Client: The site on this target, a STAS/SEC14 domain-containing protein from bacteria, is mostly greasy: leucines, isoleucines, methionines and aromatic rings, with a few charged side chains at the edges. The problem is how a binder can cover that grease and still cope with the charges around it. The binder is a nanobody, numbered here sequentially along its chain.
Target sequence: MFEITQCGDNRIDMSFGGKLDSEEMKALLDEFVDKTKDVENGTMLYTIHEFDFPTLSAIGVELTRLPELFRHTRKFKKVAVLAEQQWIRKISELEGMLFPGLDIKGFPPNDTENAEAWLTQ
Starting nanobody: QVQLQESGGGLVQAGGSLRLSCAASGHTSSIKFMGWFRQAPGKEREFVGAINVTRGRTSYADSVKDRFTISRDNAKNTVYLEMNNLKPEDTAVYYCAAFTLFDLFIVGGIDAIYWGQGTQVTVSS

Backbone model:
């Protein structure tokens, strides 16, 4: 299950939880591209709900979609990740290092106030 | 497909050191991160650390910071976990992981995590 919300002022709120099949993944990517097309120097609050490792399984993303996804990711300057699991927060921060000018910082899910404050700095 | 093979596990005394290796084969050009998780008996699998394979940056769980080091040999598609000052609580099966789908978005368990079969590390007191 996923949700993407345009909040105005180049702000996107996104949430994700559970397992997506191939059609749901395609819908997610289409919606992300559509809702971020006009973003410049965006900020995002991204809530990642907890997953069990046995439920992590392969759902392919077509390699032809990766360049488009990268172009839209580069529209953001800050992403705050709310996640209970430490590994999600740490890996998300490492992902930010792939994109010059993008900072990603992880927060526990009960720390929304600090995440919002960090996004506005 | 990506296949991962861990090696280097074993029995070691508390305070000792051990080096784990994880060799990746298959479609390795798609790998963005490699890392290590561990699972003690009766506990959930927990994060140990990871390395960004293109930039070499690392991140570690707080419990192992300053004792464990992850490095990579790009020519061999191999990552290492150097474990120093080992403690009995480090006893676990250690799993190598490779993350091929990025982006922004470890999008909540999207299929980009390949796992090795694990190698046992036992730290005796």
């Amino acid at each position: 299950m996923f949700e993407i919300t345009q909040c105005g002022d180049n702000r996107i709120d996104m949430s994700f939880g559970g397992k997506l099949d191939s059609e749901e993944m395609k819908a997610l990517l289409d919606e992300f591209v559509d809702k971020t097309k006009d973003v410049e120097n965006g900020t995002m609050l991204y809530t990642i709900h907890e997953f069990d490792f046995p439920t992590l399984s392969a759902i392919g993303v077509e390699l032809t979609r990766l360049p488009e996804l990268f172009r839209h990711t580069r529209k953001f300057k800050k992403v705050a990740v709310l996640a209970e699991q430490q590994w999600i927060r740490k890996i998300s921060e490492l992902e930010g290092m792939l994109f010059p000018g993008l900072d990603i910082k992880g927060f526990p899910p009960n720390d929304t106030e600090n995440a919002e404050a960090w996004l506005t700095q | 497909q990506v296949q991962l093979q861990e090696s280097g596990g074993g029995l070691v005394q508390a305070g000792g050191s051990l080096r784990l290796s994880c060799a990746a084969s298959g479609h390795t050009s798609s790998i963005k991160f490699m890392g290590w998780f561990r699972q003690a008996p009766g506990k959930e699998r927990e994060f140990v650390g990871a390395i960004n394979v293109t930039r070499g940056r690392t991140s570690y769980a707080d419990s192992v910071k300053d004792r464990f080091t992850i490095s990579r040999d790009n020519a061999k598609n191999t990552v290492y976990l150097e474990m120093n000052n080992l403690k009995p609580e480090d006893t676990a099966v250690y799993y190598c992981a490779a993350f091929t789908l990025f982006d922004l978005f470890i999008v909540g368990g999207i299929d980009a995590i390949y796992w090795g079969q694990g190698t046992q590390v036992t730290v005796s007191s």
What holds the two together at the outset?

Consultant: Mostly the long third loop, CDR3. Its Phe105 rests against the target's Phe32, Tyr46 and Leu69, while framework Phe47 covers the target's Trp87, Lys90 and Ile91. At one edge, the binder's Asp62 forms a salt bridge with the target's Lys90. The structures and binding effects discussed here are all computed; none has been measured in an experiment.

Client: The first candidate carries three substitutions: arginine 57 to lysine in CDR2, and leucine 104 to isoleucine and phenylalanine 105 to leucine in CDR3. What changes?

Consultant: Arg57 lies on the target's Met97, Leu104 on Thr73 and Val79, and Phe105 on the residues just mentioned, with a backbone hydrogen bond to Glu95. The candidate ranks level with the starting design, which stays the working design. Lys57 keeps Met97. Ile104 moves to a new set of target residues, including Tyr46, Ile48 and Val81, and Leu105 shifts to Met44, Thr73 and Val79. Perhaps the grease lost in one place is regained in another, since all three replacements keep the general character of the originals.

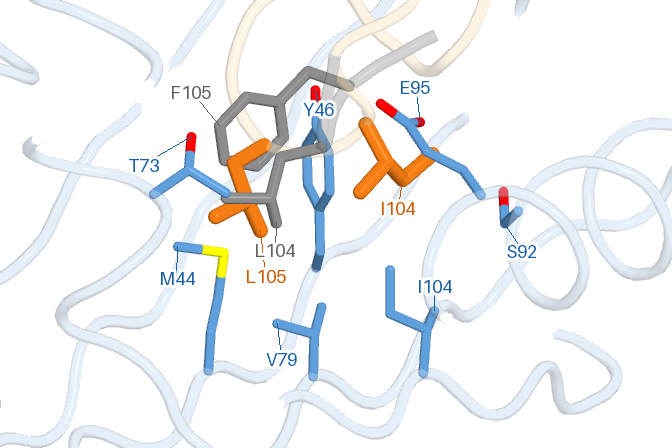
Leucine 104 to isoleucine and phenylalanine 105 to leucine, with old side chains gray, new ones orange, and target residues including Met44, Tyr46, Thr73, Val79 and Glu95 blue. These views use one predicted model apiece and draw its polar contacts as dashes; the discussion ignores those that don't recur across predictions.

Client: Next, phenylalanine 33 to isoleucine in CDR1, together with valine 107 to glycine in CDR3.

Consultant: Phe33 sits against the target's Leu94 and Glu95; Val107 only grazes Phe16, Leu28 and Tyr46. The pair ranks higher and becomes the working design. Ile33 keeps both neighbours and adds Ile91, while Gly107 makes a backbone hydrogen bond to Tyr46. Elsewhere, the binder's Asn52 gains a side-chain hydrogen bond to the backbone of Leu94, though the salt bridge from Asp62 to Lys90 disappears. Isoleucine is still greasy enough for its spot, but the two changes came together, so neither can claim the gain.

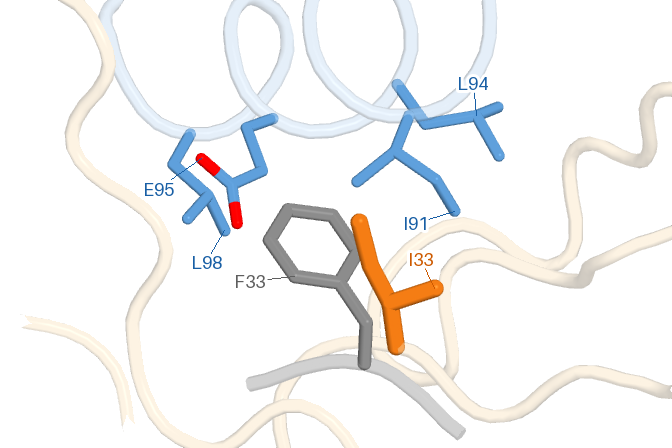
Phenylalanine 33 to isoleucine, beside target residues Ile91, Leu94, Glu95 and Leu98.

Client: Then isoleucine 106 to valine, in the middle of CDR3.

Consultant: Ile106 leans on the target's Phe32 and Leu69. With valine, the modelled interaction is essentially unchanged, and the working design stands. Val106 touches Met25 and Leu28 instead and adds a backbone hydrogen bond to Tyr46, while the neighbouring Leu101 lets go of Phe70. Valine is slightly smaller but equally nonpolar, which may be why so little changes overall.

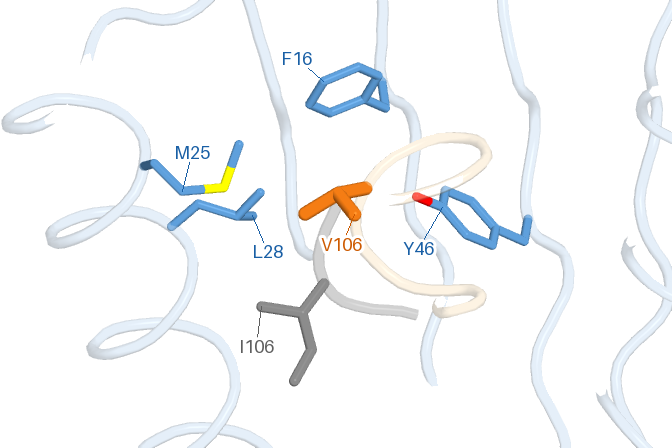
Isoleucine 106 to valine, near target residues Phe16, Met25, Leu28 and Tyr46.

Client: What about the same position with a ring: isoleucine 106 to phenylalanine?

Consultant: The starting point is again Ile106 against Phe32 and Leu69. This candidate is a better predicted binder and becomes the working design. Phe106 keeps both contacts and adds the target's Met14, Leu28 and Leu29. It is the only substitution here, so the gain belongs to it, and the likely reason is size: a large nonpolar ring covers more of this greasy patch.

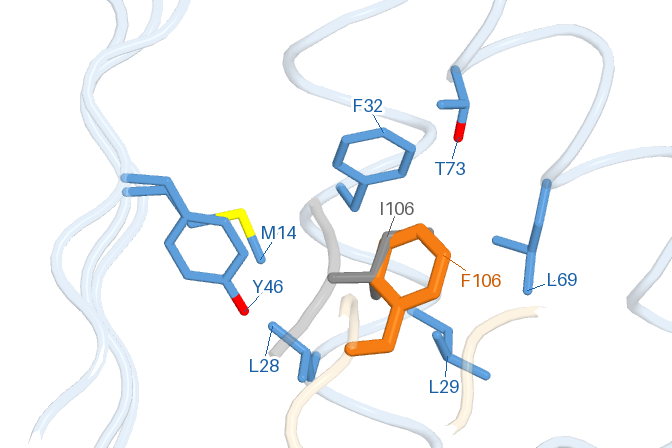
Isoleucine 106 to phenylalanine, among target residues Met14, Leu28, Leu29, Phe32 and Leu69.

Client: Now two CDR3 glycines are replaced: glycine 107 to histidine and glycine 109 to proline.

Consultant: Both glycines have only slight contact with the target, Gly107 near Phe16, Met25 and Tyr46, and Gly109 near Phe51. The modelled interface deteriorates, and the working design is kept. That happens even though His107 hydrogen-bonds with Ser92 and Glu95 and Pro109 reaches Phe16 and Met25. Meanwhile, the binder's Phe99 loses Trp87 and its Phe47 loses Ile91. The loop may need the freedom that glycine gives, though the pair doesn't show which replacement hurts.

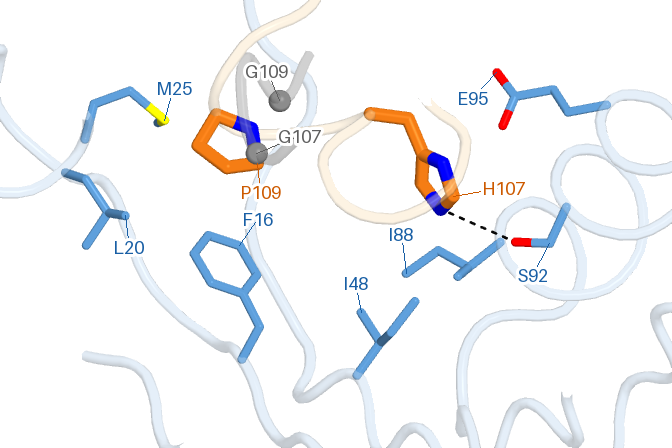
Glycine 107 to histidine and glycine 109 to proline, near target residues Phe16, Met25, Ser92 and Glu95.

Client: Phenylalanine 102 to tyrosine, also in CDR3, adds just a hydroxyl.

Consultant: Phe102 is deeply involved: it touches the target's Leu66, Leu69, Phe70, Thr73 and Phe99, and its backbone hydrogen-bonds to Glu95. The tyrosine candidate ranks lower, so the working design is unchanged. Tyr102 turns to Glu62, Leu63 and Leu66, where its side chain finds a hydrogen bond to the backbone of Leu63, but the rest of the old contacts go. A polar hydroxyl probably sits poorly among so many nonpolar neighbours.

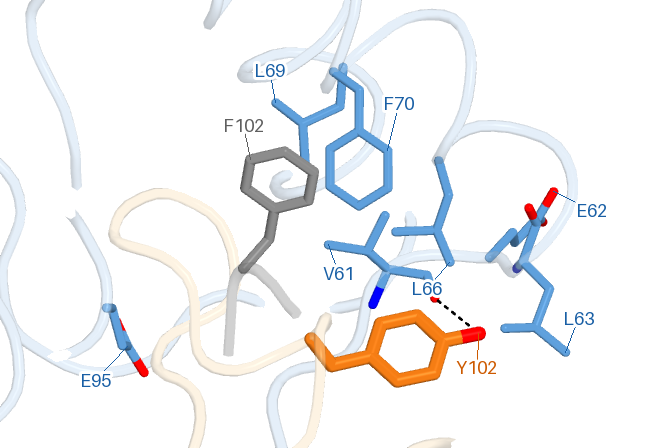
Phenylalanine 102 to tyrosine, with target residues Glu62, Leu63, Leu66, Leu69 and Phe70.

Client: Next, phenylalanine 105 to isoleucine with isoleucine 110 to leucine, both in CDR3.

Consultant: In the working design, Phe105 covers the target's Phe32, Met44 and Tyr46, with a backbone hydrogen bond to Tyr46. Ile110 lies against Phe51, Asp52, Phe53 and Trp87. Together, the changes are predicted to destabilize the complex, and they are not carried forward. Ile105 is left with only the target's own Ile104, and Leu110 moves to Met25. Losing the ring at 105 is one plausible cause, but this pair alone cannot settle it.

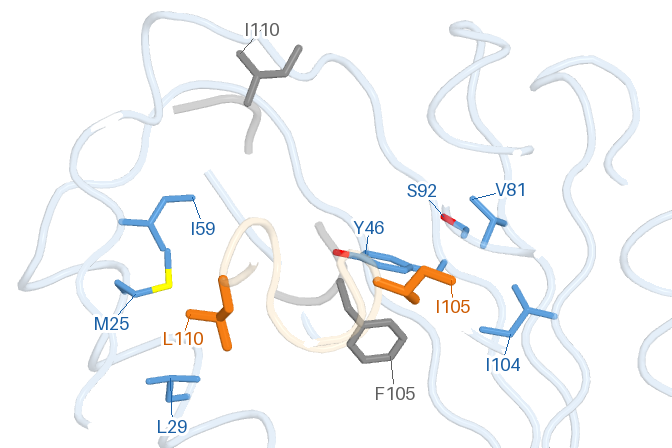
Phenylalanine 105 to isoleucine and isoleucine 110 to leucine, near target residues Met25, Tyr46 and Ile104.

Client: Then isoleucine 110 to leucine by itself.

Consultant: The old contacts are the same four: Phe51, Asp52, Phe53 and Trp87. The candidate ranks about even, and the working design remains. Leu110 holds no lasting contact with the target, yet the ranking hardly moves, so this position seems to carry little weight. That also shifts suspicion for the previous drop onto isoleucine at 105.

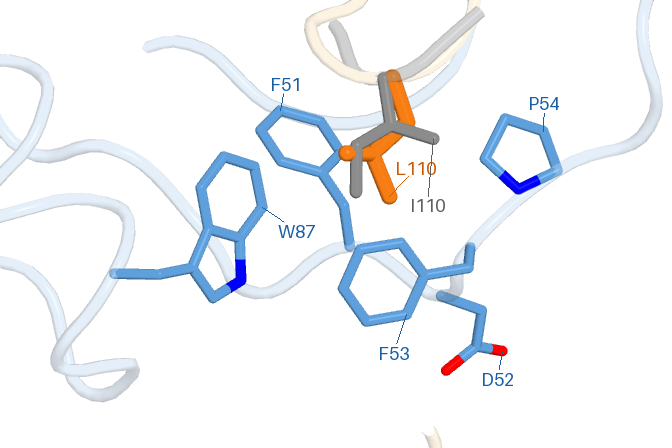
Isoleucine 110 to leucine, beside target residues Phe51, Asp52, Phe53 and Trp87.

Client: The same leucine at 110, now with aspartate 111 to glycine?

Consultant: Asp111 sits by the target's Lys19 and shares a backbone-to-backbone hydrogen bond with Ala58; Ile110 is as before. Again there is no real difference, and the working design holds. Leu110 now reaches Leu29, Val61, Leu66 and Leu69, while Gly111 has only slight contact with Ala58 and Ile59. The aspartate's charge appears dispensable, at least alongside this leucine.

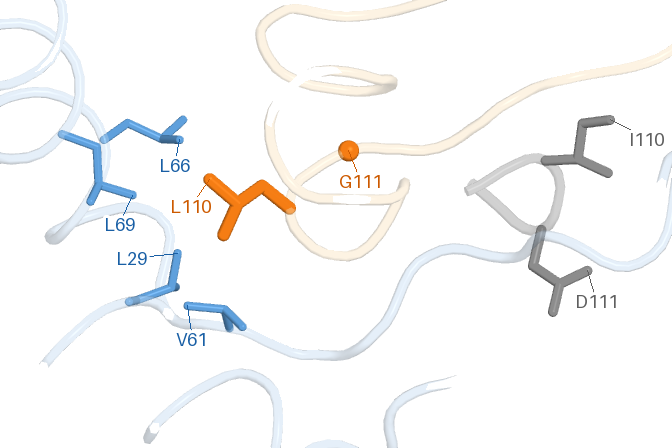
Isoleucine 110 to leucine and aspartate 111 to glycine, near target residues Leu29, Val61, Leu66 and Leu69.

Client: A triple follows: arginine 57 to lysine, phenylalanine 102 to tyrosine and isoleucine 110 to leucine.

Consultant: Arg57 touches the target's Leu94 and Met97, and Phe102 and Ile110 have the contacts already described. The triple is a poorer predicted binder, and the working design stays. Lys57 keeps both its neighbours and Leu110 finds Met25 and Ile59, but Tyr102 now merely brushes Phe70. Since the tyrosine also ranks lower alone and the leucine alone does not, the tyrosine is the likelier culprit.

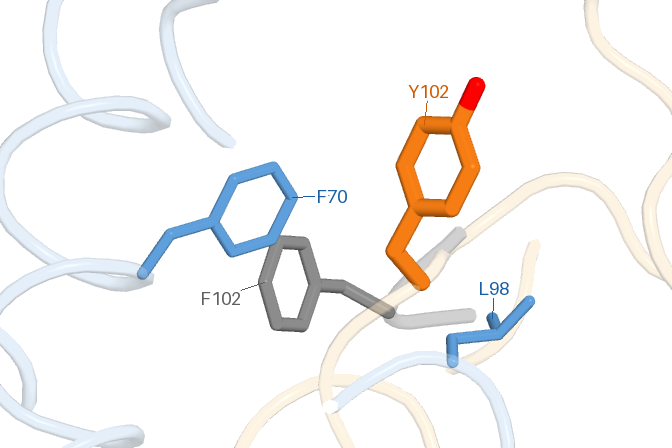
Phenylalanine 102 to tyrosine in the triple candidate, near target residues Phe70 and Leu98.

Client: Another triple: asparagine 52 to leucine and arginine 57 to lysine in CDR2, with isoleucine 113 to phenylalanine in CDR3.

Consultant: Asn52 has its side-chain hydrogen bond to the backbone of Leu94, Arg57 touches Leu94 and Met97, and Ile113 lies on Trp87. Here the modelled interface improves, and the triple becomes the working design. Leu52 gives up the hydrogen bond and rests on the target's Leu98. Lys57 and Phe113 keep their predecessors' contacts, and the binder's Arg55 regains a side-chain hydrogen bond to the backbone of Met97. More nonpolar surface at 52 and 113 may help, but the credit cannot be divided.

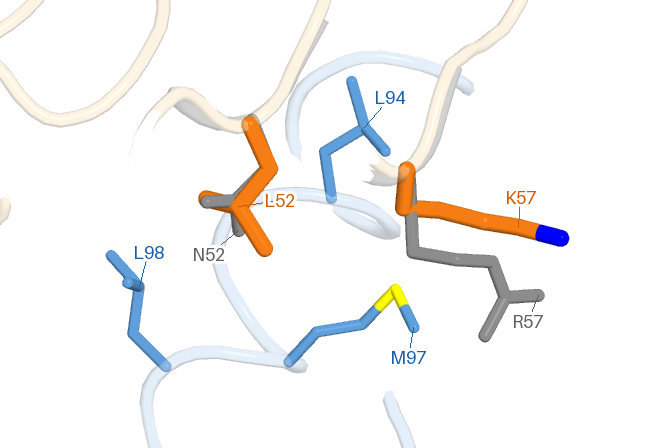
Asparagine 52 to leucine and arginine 57 to lysine, with target residues Leu94, Met97 and Leu98.

Client: Three more in CDR3: threonine 100 to glutamate, leucine 101 to tyrosine and glycine 109 to histidine.

Consultant: Thr100 is only marginally near the target's Glu95, Leu101 sits on Leu98 and Phe99, and Gly109 lightly meets Phe51. The modelled interaction gets weaker, and the working design is retained. Glu100 finds no stable partner, Tyr101 swings to Phe70, and His109 skims Leu56 and Ser57. Losing the leucine's nonpolar contacts may matter, but three changes at once leave the cause open.

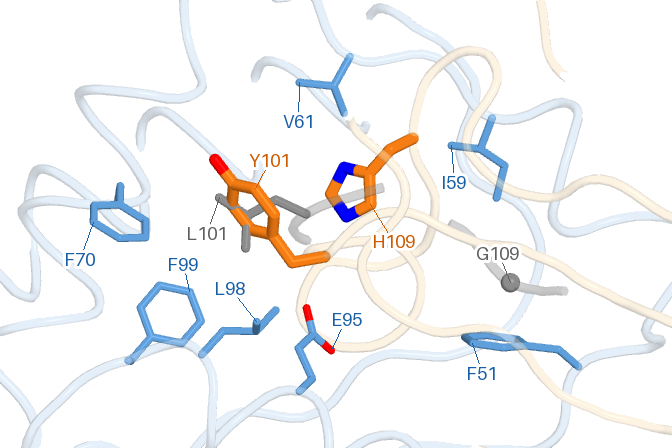
Leucine 101 to tyrosine and glycine 109 to histidine, near target residues Phe51, Phe70, Leu98 and Phe99.

Client: And leucine 101 to glycine alone?

Consultant: This removes the side chain that rests on Leu98 and Phe99. The candidate ranks lower, leaving the working design in place. Gly101 makes no firm contact, and the neighbouring Phe102 loses Thr73 and its backbone hydrogen bond to Glu95. Glycine has no side chain to cover the grease, which probably explains the drop.

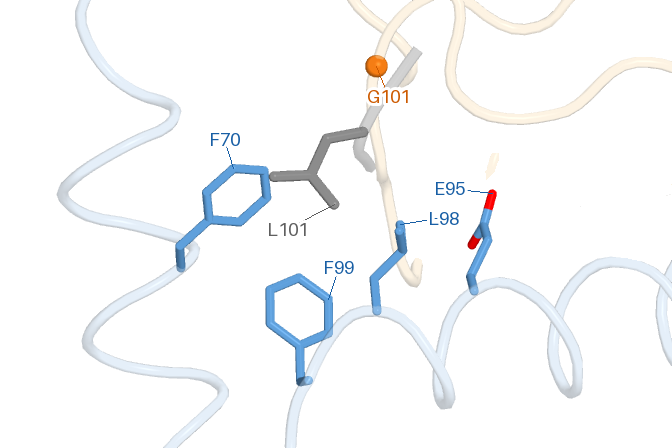
Leucine 101 to glycine, beside target residues Phe70, Glu95, Leu98 and Phe99.

Client: Next, alanine 50 to isoleucine in CDR2 with phenylalanine 106 to arginine in CDR3.

Consultant: Ala50 is only just in reach of Ile91 and Leu94, whereas Phe106 spans Met14, Leu28, Leu29, Phe32, Val61 and Leu69. The pair is predicted to destabilize the complex severely, and the working design is kept. The binder settles differently on the target. Ile50 gains Lys90 and firmer contact with Ile91 and Leu94, but Arg106 keeps only Leu69 and adds Leu66. A positive charge in a nonpolar patch is the likely problem, though the two changes were not separated.

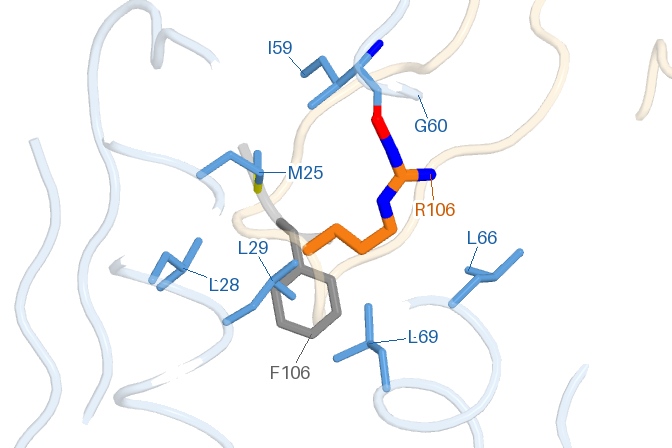
Phenylalanine 106 to arginine, among target residues Met25, Leu28, Leu29, Leu66 and Leu69.

Client: Isoleucine 110 to leucine again, now on the current working design?

Consultant: Ile110 here touches the target's Phe53 and Trp87. The ranking is practically the same, and the working design is not replaced. Leu110 keeps both contacts, and the binder's Asp111 gains a side-chain hydrogen bond to the backbone of Thr55. Two nonpolar side chains of equal size seem interchangeable here.

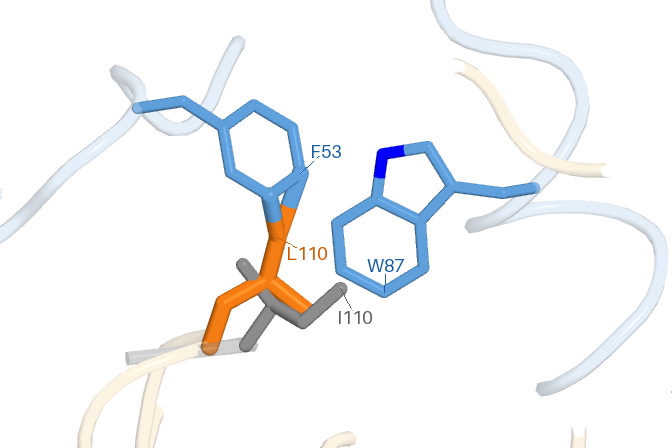
Isoleucine 110 to leucine, against target residues Phe53 and Trp87.

Client: Which design comes out on top?

Consultant: The working design that gained Leu52, Lys57 and Phe113, which also carries Ile33, Phe106 and Gly107. It ranks far higher than the starting nanobody, although confidence in its modelled interface is only moderate, and whether it really binds is unknown.
Best design: QVQLQESGGGLVQAGGSLRLSCAASGHTSSIKIMGWFRQAPGKEREFVGAILVTRGKTSYADSVKDRFTISRDNAKNTVYLEMNNLKPEDTAVYYCAAFTLFDLFFGGGIDAFYWGQGTQVTVSS

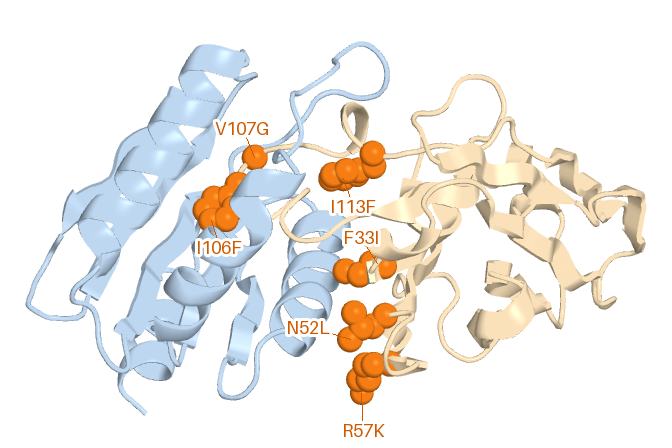
The whole final complex, with the target pale blue, the binder pale orange, and the side chains that differ from the start shown as orange spheres.

Client: So what does this target want from a binder?

Consultant: The predictions favor a CDR3 that presents nonpolar side chains to a nonpolar surface. Position 106 gives the clearest lesson: phenylalanine beats isoleucine, valine merely matches isoleucine, and arginine, tested with another change, goes with the steepest fall. Position 102 favors phenylalanine over tyrosine, and 101 favors leucine over glycine, with tyrosine there also ranking lower in a mixed candidate. At 105 an aromatic ring looks preferable to isoleucine, but leucine held level in company with other changes, so that advice is softer.

Around this core, nonpolar residues at 33, 52 and 113 belong to the best design, though none was tested alone. Lysine serves at 57, with no sign that it beats arginine. Position 110 accepts isoleucine or leucine. Glycines at 107 and 109 are best left alone, since candidates replacing them rank lower, but always with other changes present. Above all, avoid placing charge or extra polarity where the target offers only grease: a new hydrogen bond, as with Tyr102 or His107, does not make up for lost nonpolar contact in these predictions.